# Side-chain substitutions in a minibinder against neuferricin

The surface that this binder covers on *Xenopus tropicalis* neuferricin has two parts: a largely helical patch rich in aromatic residues, and an exposed strand with a glycine-rich loop nearby. The 69-residue minibinder lays its two helices against the first and pairs one of its own strands with the second.

Target sequence: LPLVDIPGLGYIFPQQCELSEGRLMSKEELSVYDGGPGSSGIYLAILGQVFDVHKGSKHYGPGGSYSFFAGKDASRAYMTGDFTEKGLVDDVTELSPLQMLHLHNWLSFYQQNYITIGKLTGRFYDESGNPTKALEDALKVIDIGLKLKEEREEENKQFPPCNSEWSSESKRVWCSKNSGGIQRDWVGVPRKMYTAGTNGYRCVCVRNFGPPSEQPDSTEHNDRGDLDNPMLHEYEDCNPLFEWCFLKNGT

Starting binder sequence: MAEELIAQAEHEIRGILKHDVKLEIVGFYDDGYTVDVYLDGKKIARFHFKKSDTGPIVFNWLMEVLEKH

The two are predicted to dock like this:
């Protein structure tokens, strides 16, 4: 509970949030907070952190679409989608780095939207509230996922994905200063980019002025930006100078 | 990636709602992407997600739309 101003003191007491990082709960204690008849409330845990989800009771309480998460740490199920008793467990050892990153995004969601109660003893925290090896391993896999995401984002800065829109009859691709969600000071032109070892291409926006990206300080260049990269090909039915292209029938 | 988020949401939502739910990305734009939502073969909505929307946000918005139908 936040502190309330006390009239007549001439200043506001600092708001002291009672940190609940030290409250330890057992699995048995957590199971009582399942929102059912006689329960003490609605809690859940994810990666060993316990949250009060009462504000989301329409989802997590009796009859809610997510009520099966209440009273337990079902970290695995967030990624597997197995909401049976066997799947509503906390063992995450086989999840891929990107799955673990997505699970971490769920943890962040609870941290931002619900009240943190404490830690669940067992798989992720020991009886003293310290991280276990299982939690340390999970965090390492999350870090691998973050690094993979960062690498993809860096690659996209050089060759941003095109914007696109399609229907049953047509497809349009185009570039803008923000296409692909990559803000930049150039628009570029759409090109097919082929990657060795893959079956096909992706649409990327290619900077068409200045030096090549691999030699950004070069003063001796043909002012074609990255257009001459050997992995790039023009769209056959499009003007190669246009920032957009209409494609027909899955071209 | 949007494709991974939408595929994950589709998988989980099918398990929760016991309906044939299909989510189809139909465009990518400066600020995000657009998804058609099908319930039992019928298109019921078209929704736009920002690139910054995380998996939980995407999932919760889709569940909200589908639960109204």

The helical patch includes target Y66, M79, F83, H102 and W106, while target N163 to W166 form the strand. All structures and binding outcomes described here are computational predictions, and none has been measured. Each round makes one mutation in the running best, initially the starting design, and only a predicted improvement is carried forward.

## Round 1: N60→Y

Binder N60, in the second helix, hydrogen-bonds to target Y66. Against the running best, N60→Y is predicted to be equivalent. The new ring rests against target Y66, W106 and F109 and hydrogen-bonds to the target's own Y60, gains that may only offset the lost bond.

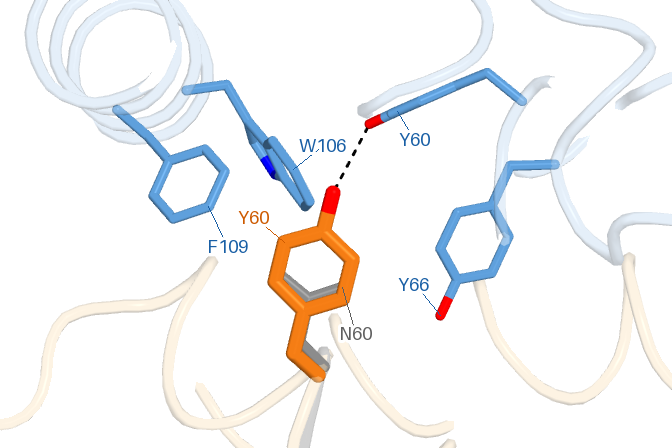
N60→Y beside target Y60, Y66, W106 and F109, with the old side chain gray, the new one orange and target residues blue. Throughout, dashed lines are the polar contacts of just the one model drawn; only those that persist from model to model count as bonds in the text.

## Round 2: M1→D

The binder's N-terminal M1 lies against target R152. With M1→D, predicted binding goes down. Aspartate forms a salt bridge with R152, but a charge pair at a chain end may be worth less than methionine's packing.

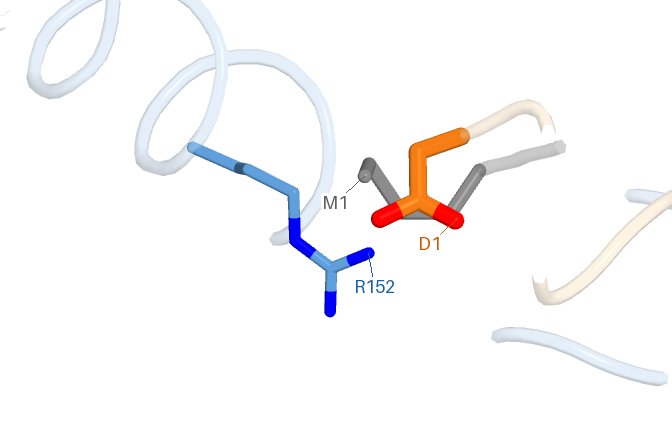
M1→D beside target R152.

## Round 3: H11→Q

In the binder's first helix, H11 hydrogen-bonds to the backbone of target T80. Carrying H11→Q, the binder is expected to bind as before. Glutamine makes the same bond, so either polar side chain appears to serve.

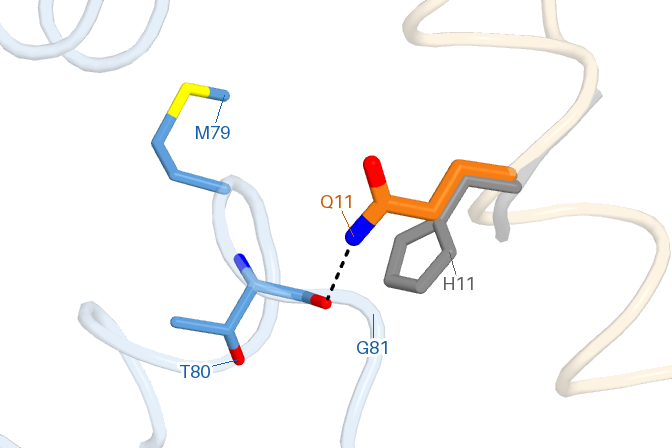
H11→Q with target M79, T80 and G81.

## Round 4: D30→S

Binder loop residue D30 hydrogen-bonds to target N163 and S176 and touches N178. Compared with the running best, D30→S is predicted to be far worse. The variant cannot be placed reliably on the target, so its contacts are unknown; serine may be too short to sustain aspartate's bonds.

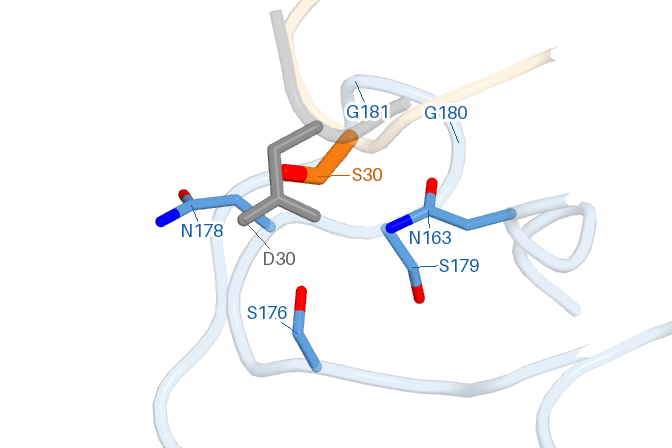
D30→S laid onto the earlier design's pose, near target N163, S176 and N178.

## Round 5: M1→W

Tryptophan replaces binder M1, the neighbor of target R152. Modelled binding falls. The ring meets target L101, H102 and K149 instead. Together with the aspartate result, this suggests that a flexible nonpolar chain against R152 suits the site.

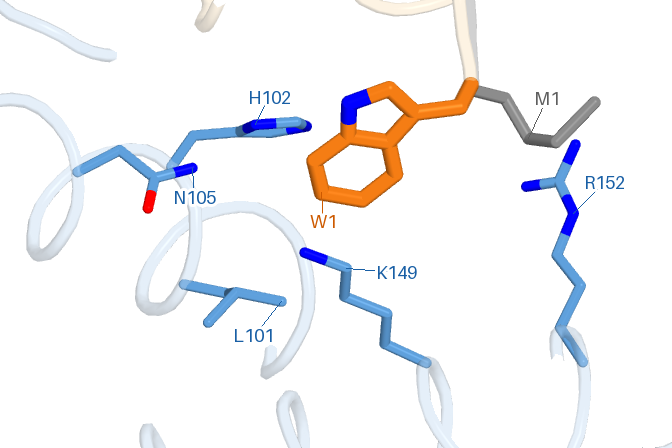
M1→W among target L101, H102, K149 and R152.

## Round 6: D30→L

Leucine takes the place of binder D30, which bonds to target N163 and S176. The binder is now predicted to bind far less readily. No dependable pose emerges, but leucine, though similar in shape to aspartate, cannot make side-chain hydrogen bonds, which probably accounts for the loss.

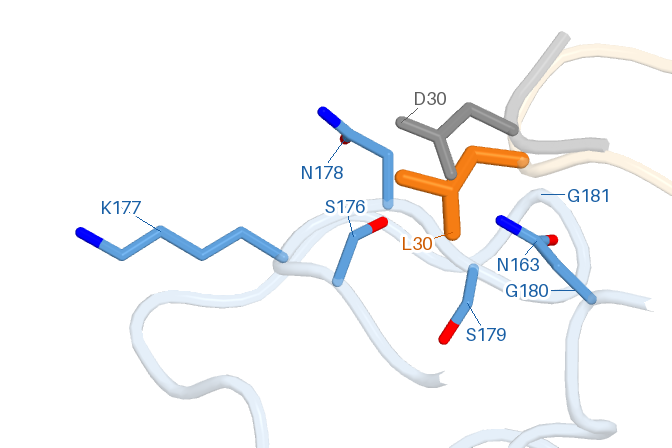
D30→L superimposed on the earlier design's pose, near target N163, S176 and N178.

## Round 7: Y29→V

On the binder's first strand, Y29 hydrogen-bonds to target E165 and lies against both E165 and W174. Relative to the running best, Y29→V is computed to be worse. Valine retains only W174. Binder I25 gains contact with target W166, but binder M1 leaves target R152 and binder N60 loses its bond to target Y66. The shorter side chain may let the whole binder shift.

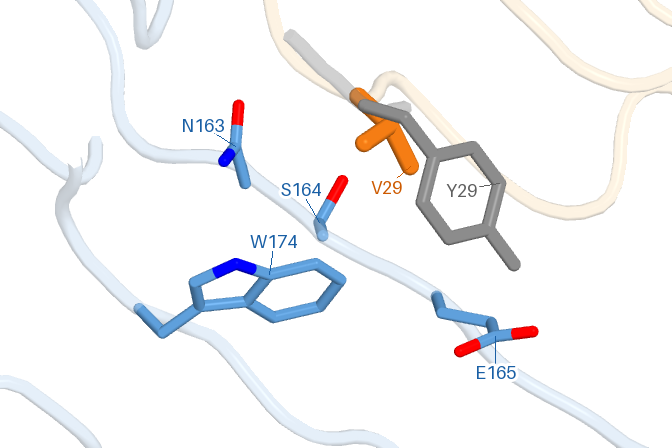
Y29→V with target E165 and W174.

## Round 8: N60→Q

This mutation lengthens binder N60, the hydrogen-bond partner of target Y66, by one carbon. Predicted binding stays put. Glutamine only grazes target Y66 and F109, and binder I16 loses contact with Y66. As with tyrosine here, the original bond appears dispensable.

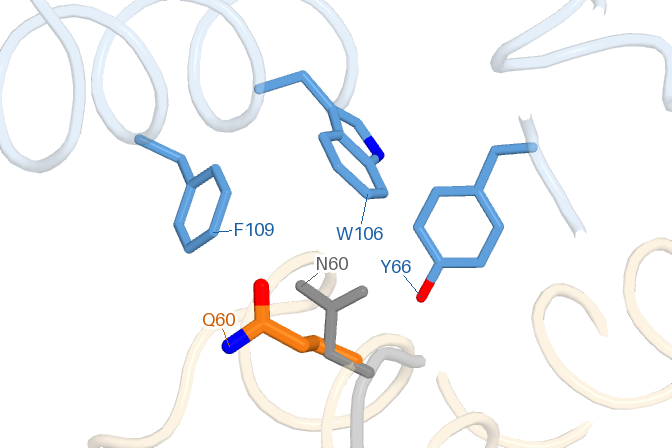
N60→Q near target Y66, W106 and F109.

## Round 9: G27→I

Binder G27, on the first strand, makes only faint contact with target S164, E165 and W166. With G27→I, the binder is expected to bind about as readily as before. Isoleucine settles against target E165 while binder Y29 loses its hold there, and binder D30 gains bonds to the backbone of target S179 and G180. Gains and losses seem to cancel.

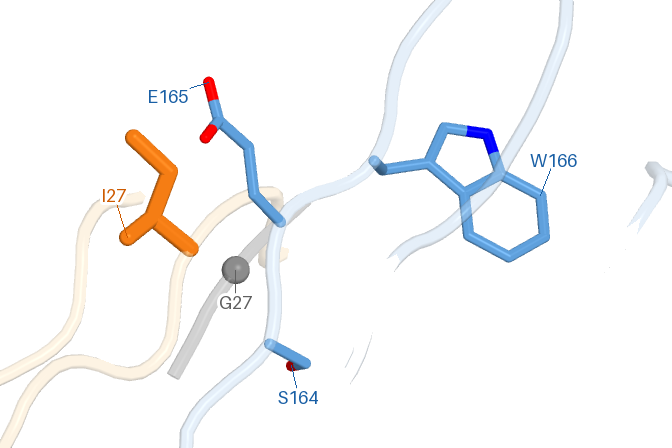
G27→I alongside target S164, E165 and W166.

## Round 10: I16→M

From the binder's first helix, I16 nestles among target S65, Y66, F68 and F83. Set against the running best, I16→M is modelled as equivalent. Methionine gives up S65 but keeps the aromatic contacts, which are probably the ones that matter.

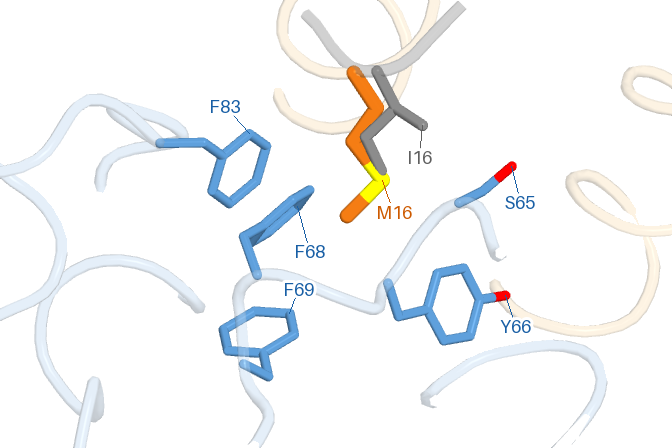
I16→M among target S65, Y66, F68 and F83.

## Round 11: G55→Y

Binder G55, in the second helix, has no consistent contact with the target. With G55→Y, predicted binding goes up, and the variant becomes the running best. Tyrosine reaches target M79, H102 and W106, and binder T54 now touches target N105, although binder Q8 stops packing against M79. The ring probably fills space that glycine leaves empty, burying nonpolar surface.

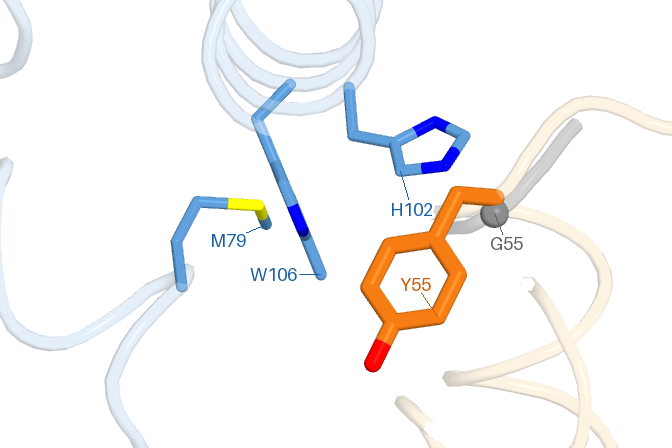
G55→Y with target M79, H102 and W106.

## Round 12: F28→N

Binder strand residue F28 pairs with target S164 through a main-chain hydrogen bond. Carrying F28→N, the binder is predicted to bind less readily. That bond survives, but binder K51 loses its bond to target G180. The ring may help support the neighboring structure, though the direct contacts do not show this.

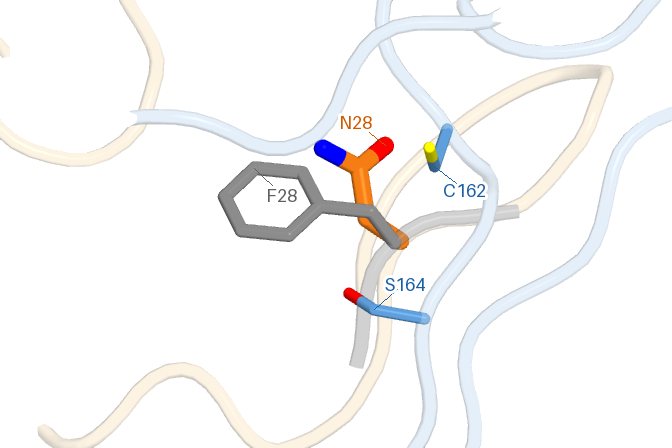
F28→N beside target C162 and S164.

## Round 13: F28→Y

Here binder F28, paired with target S164, gains a hydroxyl. Against the running best, the prediction is about even. The main-chain bond persists, and binder Q8 again touches target M79. Unlike asparagine, tyrosine preserves the ring, consistent with a preference for an aromatic residue.

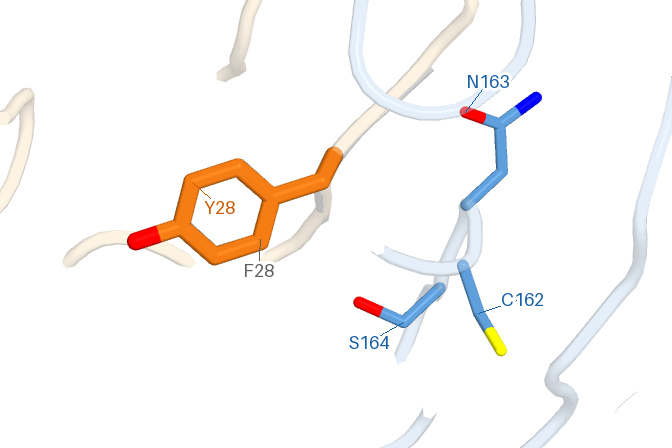
F28→Y beside target C162, N163 and S164.

## Round 14: E67→K

Near the end of the binder's second helix, E67 hydrogen-bonds to target S65. With E67→K, computed binding drops. Lysine still bonds to S65 and also lies against it, so the contacts do not explain the decline; the reversed charge is one possible cause.

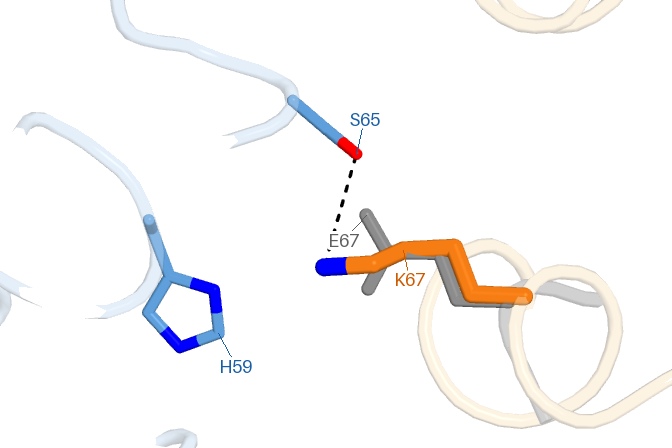
E67→K near target H59 and S65.

## Round 15: K51→Y

Binder loop residue K51 hydrogen-bonds to the backbone of target G180. After K51→Y, the binder is predicted to bind as before. The ring lies across target G180 and G181, apparently exchanging a hydrogen bond for packing of similar value.

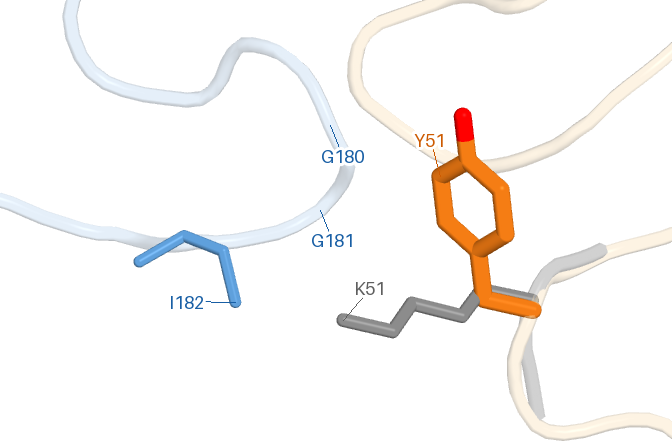
K51→Y with target G180, G181 and I182.

## Round 16: D30→L

D30→L recurs, now in the binder carrying Y55, where D30 still bonds to target N163 and S176. Compared with the running best, it is predicted to be far worse. Leucine touches target N178 but makes none of those bonds, and binder Y29 loses its bond to target E165. Better packing at the helical patch seems unable to replace this polar network.

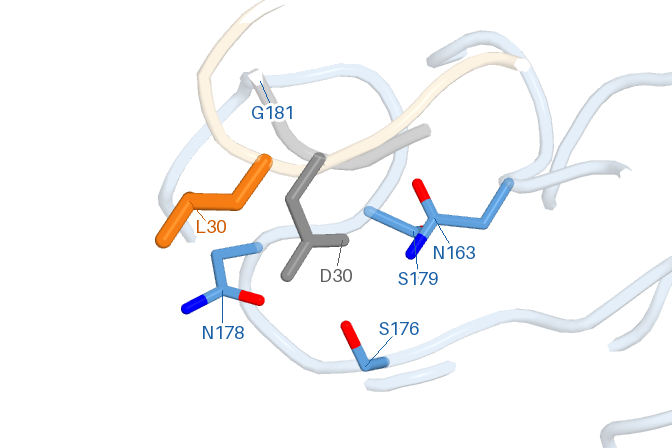
D30→L among target N163, S176 and N178.

## Round 17: E12→V

In the running best, E12 of the first helix merely brushes target Y78, M79, G81 and F83. With E12→V, predicted binding rises, and the mutation is kept. Valine fits against target M79, G81 and F83, while binder E4 and L5 reach target H102 and binder Q8 regains its packing with M79. Replacing a charge beside nonpolar residues with a compact hydrophobic group may let the helix sit closer.

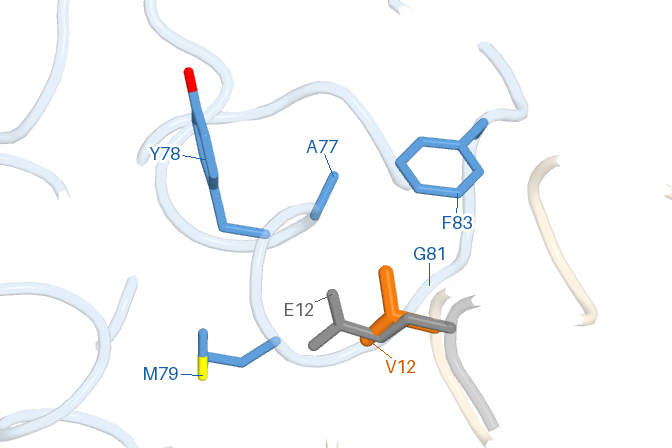
E12→V among target Y78, M79, G81 and F83.

## The design with G55→Y and E12→V

The best design overall carries G55→Y and E12→V. It is predicted to bind far better than the start, and its interface is modelled with confidence.

Final binder sequence: MAEELIAQAEHVIRGILKHDVKLEIVGFYDDGYTVDVYLDGKKIARFHFKKSDTYPIVFNWLMEVLEKH

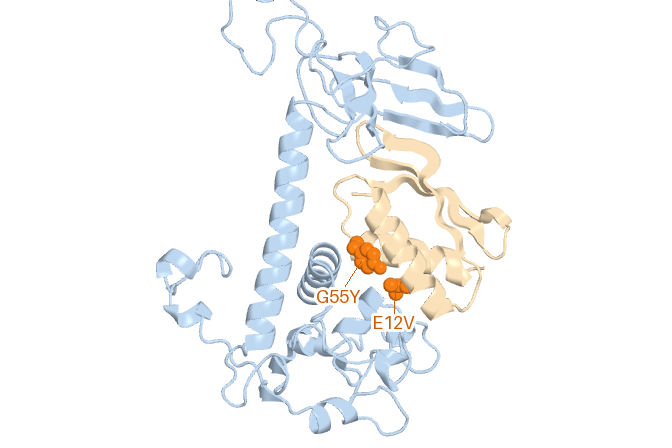
The whole final complex, with the target pale blue, the binder pale orange and the side chains of binder V12 and Y55 as orange spheres.

## What the target wants from a binder

At the helical patch, the predictions favor close nonpolar packing: an aromatic side chain at binder position 55 against target M79, H102 and W106, and a small hydrophobic one at position 12 against target M79 and F83. Isoleucine and methionine serve about equally at position 16. Binder P56, F59 and M63 also cover this patch, but are untested.

Along the strand, binder V26 and F28 pair with the target's main chain. The predictions favor an aromatic residue at binder position 28, tyrosine at 29 and, most strongly, aspartate at 30, bonded to target N163 and S176. Binder positions 11, 27, 51 and 60 tolerate the substitutions tried, with no predicted gain.

The predictions argue against serine or leucine at binder position 30, removing the ring at 28 or 29, lysine in place of glutamate at 67, and exchanging M1 for aspartate or tryptophan. A new salt bridge or a larger side chain does not by itself improve predicted binding. Here the gains come where a residue that scarcely engages the target gives way to one that fits its nonpolar surface.